Biochemist: The target is a thioredoxin domain-containing protein from Pseudomonadota: MNRRTFLITSTAAAVALPAFAGSIDYTPGLVDRHLAAGDTVFLDFTTQWCTTCNAQKRVLGKLKGQNPAYEQNIVFITVDYDDYRRDPLTVGLNIPRRSTLVALKGDKELGRIVAGTSTAQIQGLMDAALSASVA

The starting antibody Fv, numbered sequentially along each chain, is: VH: EVQLVQSGAEVKKPGASVKVSCKASGYTFTYYFMHWVRQAPGQGLEWIGIIDPENGELVYRRKFQGRVTMTADTSTSTVYMELSSLRSEDTAVYYCARDGLEVILDVWGQGTLVTVSS VL: DVQVTQSPSSLSASVGDRVTITCRSSQSLDDDDGDYYLSWYLHKPGKAPQLLIYEASKRASGVPDRFSGSGSGTDFTLTISSLQPEDFATYYCMQRYRKTLTFGQGTKVEIK

Folding the sequences together gives this model.
Amino acid sequence: MNRRTFLITSTAAAVALPAFAGSIDYTPGLVDRHLAAGDTVFLDFTTQWCTTCNAQKRVLGKLKGQNPAYEQNIVFITVDYDDYRRDPLTVGLNIPRRSTLVALKGDKELGRIVAGTSTAQIQGLMDAALSASVA
Amino acid sequence: EVQLVQSGAEVKKPGASVKVSCKASGYTFTYYFMHWVRQAPGQGLEWIGIIDPENGELVYRRKFQGRVTMTADTSTSTVYMELSSLRSEDTAVYYCARDGLEVILDVWGQGTLVTVSS
Amino acid sequence: DVQVTQSPSSLSASVGDRVTITCRSSQSLDDDDGDYYLSWYLHKPGKAPQLLIYEASKRASGVPDRFSGSGSGTDFTLTISSLQPEDFATYYCMQRYRKTLTFGQGTKVEIK
């Protein structure tokens, strides 16, 4: 069982990103450590006050609820794009904007979605990550 | 169809407060943020703030901090903006505007004229 | 604190003219990657503002193709290729940075 940020900690900050069950908040080095461990990583580059980001999160939540294999086999990480836009992860992946979803394993990018919100598109990326995780 | 319908014009004296409503229809109210923008006579558009109707989180432009209160009522799909300690400089048309998916301020209310006069 | 400056403040033009309005944002220390969302709005007295261009260059639904937007970084342009009678209005650019919106001061396009 992960220690993922179950913590919808304190709204004292009032502008915290919506907590998304089953997702870990990014800190520098987190993605590299998971990739080195052989994990498949699914990144959600997101901000607060982003309608497209929220639409993506609703689709992700629905899909995770329909198929537990996603959370059992994939490490989901939320990256605050406002805080980490110049971080080596974000720059190194050439992330073009908030609302970008990226799947990684080893030294490979399995795919990405930029601003797409359709269930079919997002499921395709999650399925690619799932397939890679069990290969 | 998506619509934002605002409350009618108001006339207020200096020092009073005004509360403007913005009723949304034609979409899932809690999925979109709402902005407030005003235009004083002879002036440009001025952003006041943004609210998330789902949870009531908000940001006010610093100039309005302490005088403005925004709220949302999900049972009526209505956003409110209250401006207190009114001055003559607050005379303006006040607009609500929806924060769309990739399109910011994609739908606007018709505007509410607030007149502050002695 | 992002500031947005439009040029010119007003202009006079005739039907059929090509009109160009520029918008310059103050440079954010943090944003080289087009994280600024720049939009253009048309505003006529007594009416709500109308979105014309979003993401610097994309036309909103129903906006005629005579309207085009371009630019990147800090410098942006709205072009009306052949001005029509209904295009006499005030035009605003608007920039979003994180949570805050900033409008330009407006450009009034008047009939000559």
């Amino acid at each position: 069982m992960n220690r993922r940020t179950f913590l919808i900690t304190s709204t004292a900050a009032a502008v915290a990103l919506p907590a998304f069950a089953g997702s870990i908040d990014y800190t520098p080095g987190l993605v590299d450590r998971h990739l080195a461990a052989g994990d498949t990583v699914f990144l959600d580059f997101t901000t607060q006050w982003c309608t497209t980001c929220n639409a993506q999160k609703r689709v992700l939540g629905k899909l995770k609820g329909q198929n537990p294999a996603y959370e059992q086999n994939i490490v989901f990480i939320t990256v605050d794009y406002d805080d980490y836009r110049r971080d080596p992860l974000t720059v190194g992946l050439n992330i073009p904007r908030r609302s970008t979803l990226v799947a990684l394993k080893g030294d490979k990018e399995l795919g990405r979605i930029v601003a797409g919100t359709s269930t079919a598109q997002i499921q395709g990326l999650m399925d690619a990550a799932l397939s890679a995780s069990v290969a | 169809e998506v619509q934002l319908v605002q409350s009618g014009a108001e006339v207020k004296k200096p020092g009073a407060s005004v509360k403007v409503s913005c009723k949304a229809s034609g979409y899932t109210f809690t999925y979109y943020f709402m902005h407030w923008v005003r235009q004083a006579p002879g002036q440009g558009l001025e952003w006041i703030g943004i609210i998330d109707p789902e949870n009531g989180e908000l940001v006010y432009r610093r100039k309005f901090q302490g005088r403005v209160t925004m709220t949302a009522d999900t049972s009526t799909s209505t956003v409110y903006m209250e401006l207190s300690s009114l001055r003559s400089e607050d005379t303006a048309v006040y607009y609500c505007a929806r924060d769309g998916l990739e399109v910011i301020l994609d739908v606007w209310g018709q505007g509410t004229l607030v007149t502050v006069s002695s | 604190d992002v500031q947005v400056t439009q040029s010119p403040s007003s202009l006079s033009a005739s039907v059929g003219d090509r009109v160009t309005i520029t918008c310059r944002s103050s440079q954010s220390l943090d944003d080289d990657d087009g994280d600024y969302y720049l939009s253009w709005y048309l505003h006529k007295p007594g009416k709500a503002p109308q979105l014309l261009i979003y993401e610097a260059s994309k036309r909103a639904s129903g906006v005629p193709d005579r309207f085009s937007g371009s630019g990147s970084g800090t410098d942006f342009t709205l072009t009306i290729s052949s001005l029509q009678p209904e295009d006499f209005a005030t035009y605003y650019c608007m920039q979003r940075y994180r949570k805050t919106l900033t409008f330009g001061q407006g450009t009034k396009v008047e009939i000559k």

Where do they meet?

Structural biologist: Heavy-chain residues surround target W49, C50 and T51, while acidic light-chain residues face target R85, R86, R97 and R98. None of these antibodies has been made or assayed; structures and outcomes alike are predictions.

Biochemist: The first variant has heavy E to D at position 57, heavy E to N at position 102 and light Y to D at position 37. How does it fare?

Structural biologist: It outperforms the start in silico and becomes the running best. In CDR-H3, heavy E102 only grazes the target, whereas N102 packs against target T52 and hydrogen-bonds to T52, R97 and the A115 backbone. Light D37 replaces packing on target R98 with a salt bridge, and heavy D57 stays against target W49. The new polar contacts plausibly outweigh a hydrogen bond and salt bridge lost elsewhere, though no mutation is isolated.

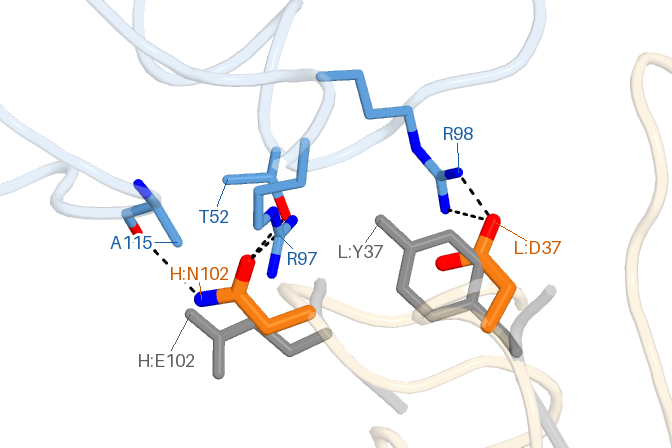
Heavy E to N at position 102 and light Y to D at position 37, with old side chains gray, new ones orange, and target T52, R97, R98 and A115 blue. Here and below, any dashes link polar atoms that lie close in one sampled model; the text counts only contacts that most of the models share.

Biochemist: What about heavy L to K at position 101, light D to N at position 31 and light R to K at position 96?

Structural biologist: Predicted affinity is about the same, so the running best stands. The lysines preserve contacts: heavy K101 packs against target T51, and light K96 hydrogen-bonds to the target W49 backbone. Hydrogen bonds from light 96 to target Q48 and light 31 to target R86 disappear without evident net cost.

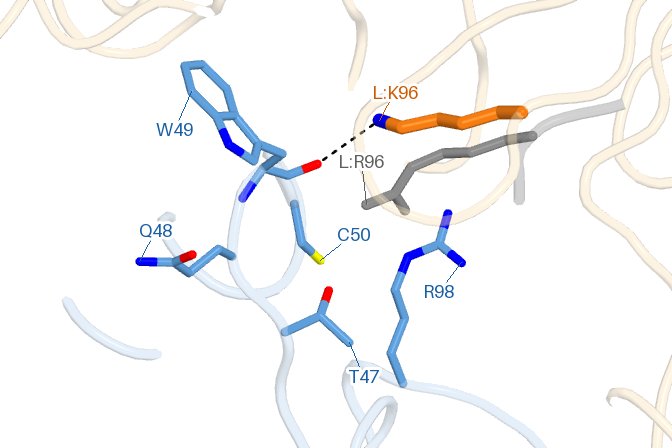
Light R to K at position 96, beside target Q48, W49 and R98.

Biochemist: And heavy L to T at position 58 with light D to Y at position 35?

Structural biologist: This pair is predicted to bind better and is carried forward. In the running best, light D35 has no stable partner; Y35 lies against target R97 and hydrogen-bonds to target R98. A ring with a hydroxyl suits arginines and is the likelier contributor, since heavy 58 hardly reaches the target either way.

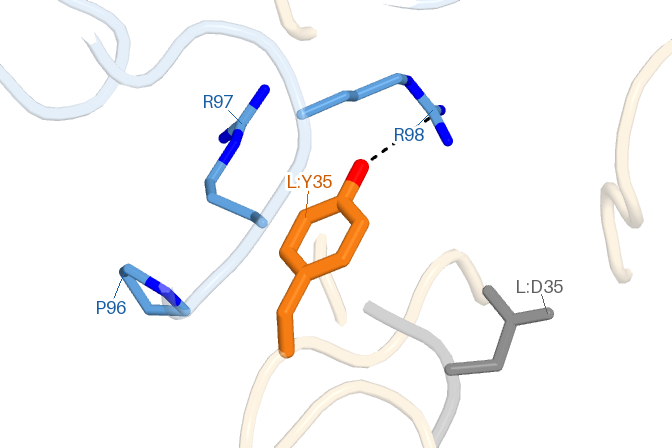
Light D to Y at position 35 near target P96, R97 and R98, with the old binder laid onto the new pose.

Biochemist: What happens with heavy V to I at position 59, heavy N to D at position 102 and light E to Y at position 55?

Structural biologist: Predicted affinity decreases, and none is kept. Heavy D102 gains a salt bridge to target R97 but loses the bond to the A115 backbone, probably because aspartate lacks asparagine's donor group. Light Y55 trades its salt bridge to target R97 for packing and a hydrogen bond. Heavy I59 still meets target W49, while heavy Y32 and D99 lose hold of target T51.

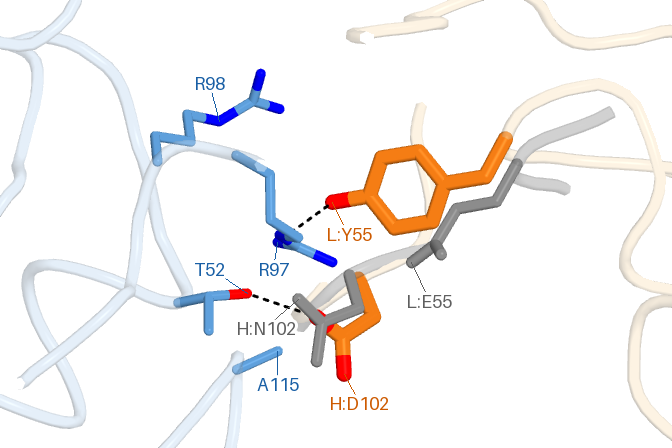
Heavy N to D at position 102 and light E to Y at position 55, with target T52, R97, R98 and A115.

Biochemist: Consider heavy Y to D at position 31, light E to Q at position 55 and light Y to V at position 97.

Structural biologist: That variant greatly underperforms in silico and is dropped. It cannot be placed reliably, so its contacts are unknown. In the running best, heavy Y31 rests on target R58 and light E55 pairs with target R97, while light Y97 is peripheral. Losing the heavy-chain ring or the light-chain charge could be responsible.

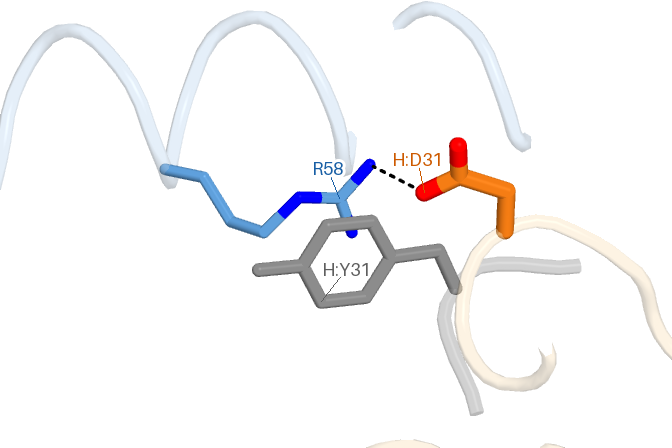
Heavy Y to D at position 31, with target R58.

Biochemist: How about heavy N to P at position 102 with light Y to W at position 35?

Structural biologist: It is predicted to bind far worse and is set aside, with no dependable model of the complex. Proline cannot reproduce heavy N102's hydrogen bonding, and tryptophan is bulkier than light Y35 and lacks its hydroxyl. Either might disrupt the fit around target R97.

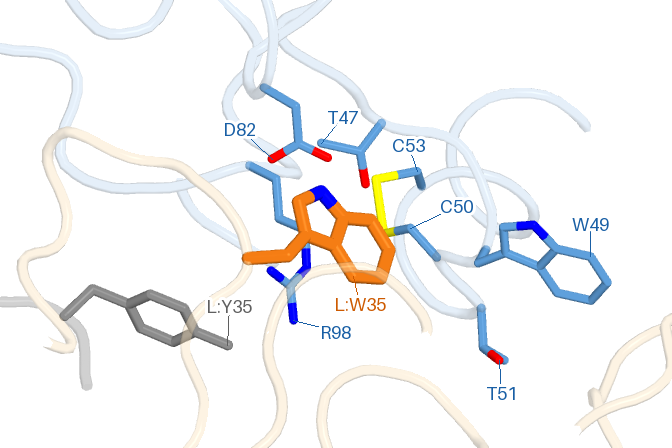
Light Y to W at position 35, laid onto the earlier design's pose, with target residues including W49, D82 and R98.

Biochemist: And heavy Y to H at position 32 with light D to G at position 32?

Structural biologist: Predicted affinity increases, making this the running best. Heavy H32 packs against target T51 as tyrosine does, and light 32 makes little contact before or after. Neighboring light D31 gains packing and a salt bridge with target R85, although heavy D99 loses a backbone hydrogen bond to target T51. Glycine may let CDR-L1 settle more favorably.

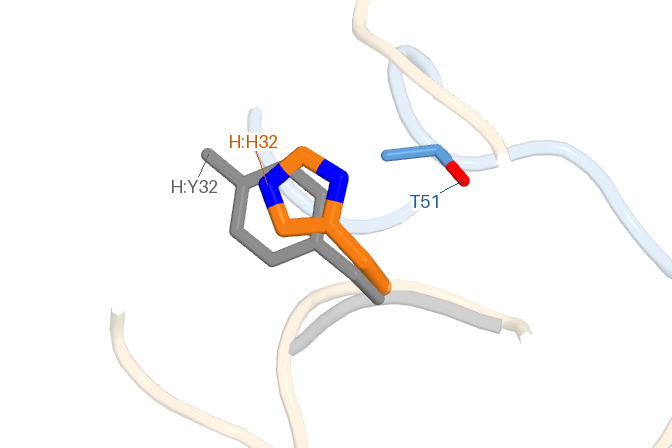
Heavy Y to H at position 32, beside target T51.

Biochemist: What of heavy F to H at position 33, heavy D to N at position 52 and light D to G at position 31?

Structural biologist: Together they underperform in silico, leaving the running best unchanged. Heavy F33 spans target W49, C50 and T51, but H33 misses T51. Light G31 gives up the salt bridge to target R85, while heavy N52 still touches target W49. Either loss could explain the decline.

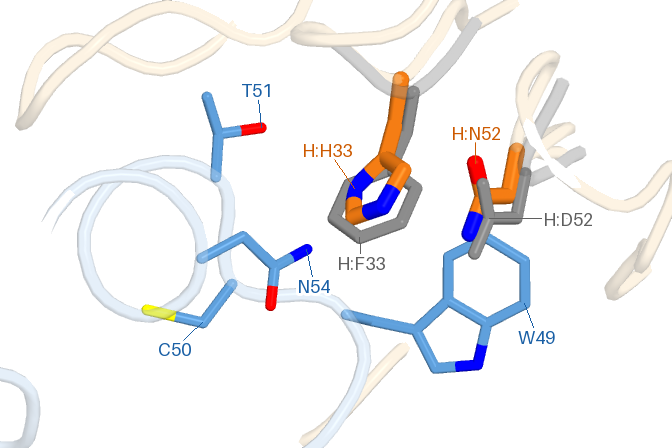
Heavy F to H at position 33 and D to N at position 52, with target W49, C50, T51 and N54.

Biochemist: Next is heavy I to V at position 50 with light R to Y at position 96.

Structural biologist: It is predicted to bind worse and is not retained. Light R96 hydrogen-bonds to the target W49 backbone and packs against target R98 despite their like charges; Y96 does neither. Heavy V50 still contacts target W49, but heavy F33 slips off target T51. Contacts gained elsewhere apparently do not compensate.

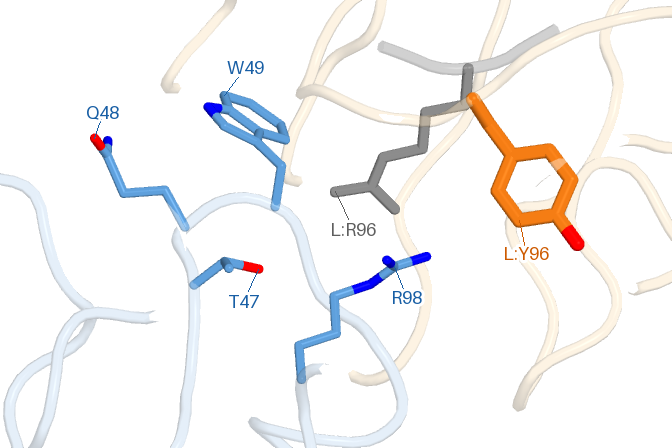
Light R to Y at position 96, with target T47, Q48, W49 and R98.

Biochemist: What comes of heavy D to T at position 52 and heavy G to R at position 100?

Structural biologist: Predicted affinity decreases sharply, so both are discarded. No trustworthy arrangement emerges. Arginine may not fit where heavy G100 skirts target T51, or branched threonine may disturb packing against target W49.

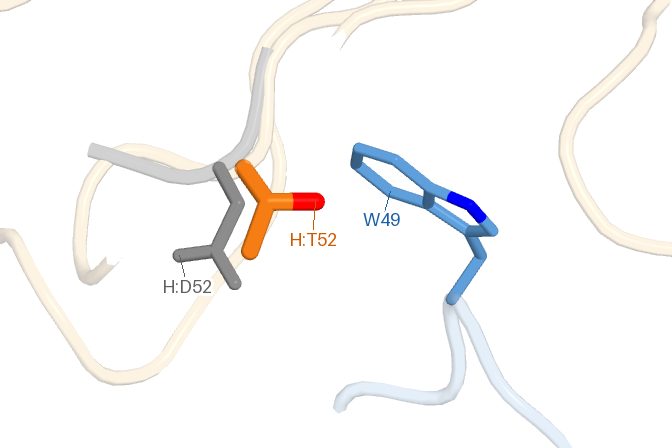
Heavy D to T at position 52, laid onto the earlier design's pose, with target W49.

Biochemist: And heavy F to I at position 33 with heavy N to D at position 102?

Structural biologist: This underperforms by a wide margin in silico, and the running best holds. Heavy I33 exchanges packing on target T51 for a backbone hydrogen bond. Heavy D102 loses the hydrogen bonds to target T52, R97 and A115, this time without gaining a salt bridge. Both variants containing D102 decline, which implicates it without isolating it.

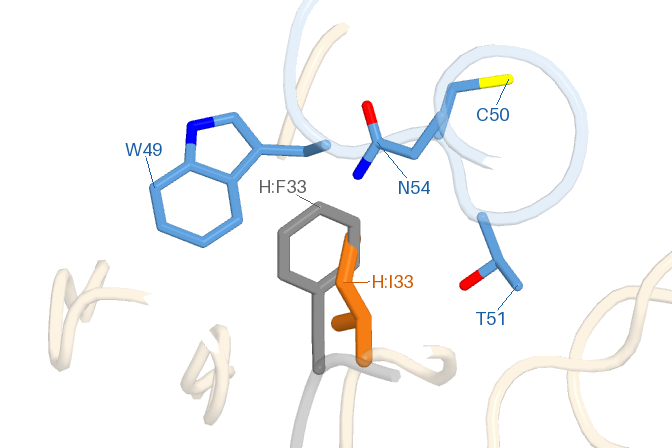
Heavy F to I at position 33, with target W49, C50, T51 and N54.

Biochemist: What if the light chain takes D to Q at position 33, E to Q at position 55 and R to A at position 96?

Structural biologist: It is predicted to bind much worse, and nothing carries over. Its placement is uncertain, but light Q55 cannot form the salt bridge to target R97, and light A96 lacks the reach for the target W49 backbone. These seem likelier causes than changing the peripheral light D33.

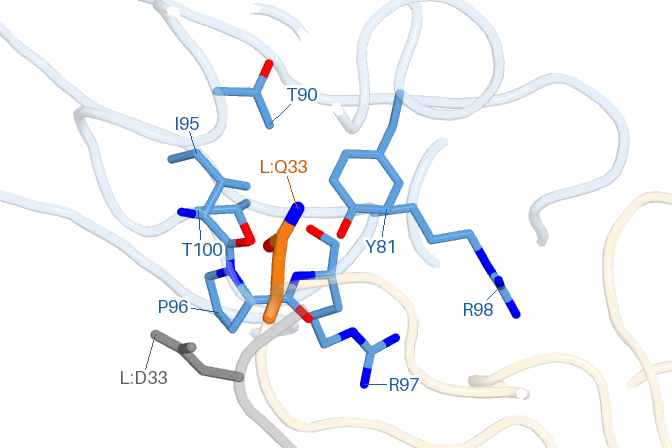
Light D to Q at position 33, laid onto the earlier design's pose, with target residues including P96, R97 and R98.

Biochemist: How do heavy D to S at position 52 and heavy T to A at position 58 compare?

Structural biologist: They roughly match the running best in silico and are not adopted. Heavy S52 maintains packing against target W49, and heavy 58 remains marginal, suggesting that heavy 52 needs no charge.

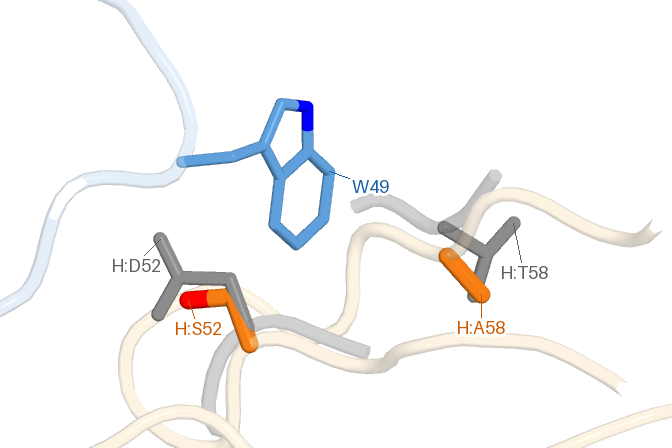
Heavy D to S at position 52 and T to A at position 58, with target W49.

Biochemist: And heavy V to W at position 59, heavy N to A at position 102 and light Y to E at position 35?

Structural biologist: Predicted affinity decreases steeply, so the running best stays. Without a credible complex, I can only infer causes: heavy W59 may crowd target W49, heavy A102 has no side-chain hydrogen bonding, and light E35 lacks the ring that lies against target R97 and R98.

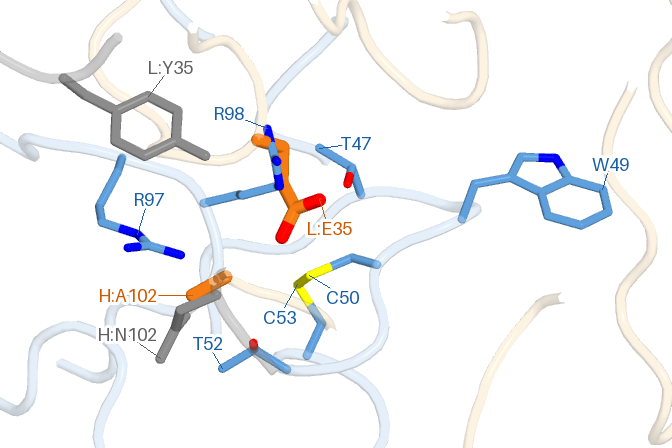
Light Y to E at position 35 and heavy N to A at position 102, laid onto the earlier design's pose, with target residues including T52, R97 and R98.

Biochemist: Which design is best overall?

Structural biologist: The one that adds heavy H32 and light G32 to the earlier heavy D57, T58 and N102 and light Y35 and D37. It is predicted to bind far better than the start, with a confidently modelled interface: VH: EVQLVQSGAEVKKPGASVKVSCKASGYTFTYHFMHWVRQAPGQGLEWIGIIDPENGDTVYRRKFQGRVTMTADTSTSTVYMELSSLRSEDTAVYYCARDGLNVILDVWGQGTLVTVSS VL: DVQVTQSPSSLSASVGDRVTITCRSSQSLDDGDGYYDLSWYLHKPGKAPQLLIYEASKRASGVPDRFSGSGSGTDFTLTISSLQPEDFATYYCMQRYRKTLTFGQGTKVEIK

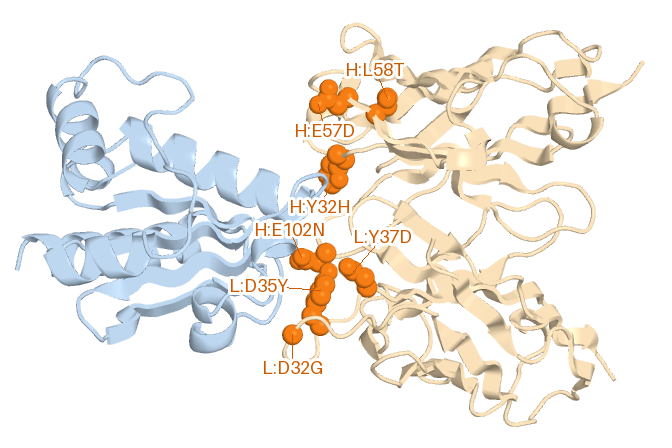
The final complex, target pale blue and binder pale orange, with side chains that differ from the start as orange spheres.

Biochemist: So what does this target want from a binder?

Structural biologist: The mutations come in groups, so individual preferences are inferred. The predictions favor hydrophobic packing around target W49 from heavy F33, I50 and V59, and an amide at heavy 102 linking target T52, R97 and A115. For the target's arginines, they favor a mixture of rings, heavy Y31 and light Y35, and acids, light D31, D37 and E55. Light 96 appears to need a long hydrogen-bond donor, arginine or lysine. The predictions argue against replacing heavy F33 or N102, neutralizing light E55, adding bulk at heavy 59 or 100, or swapping those tyrosines for acids merely because arginine is nearby.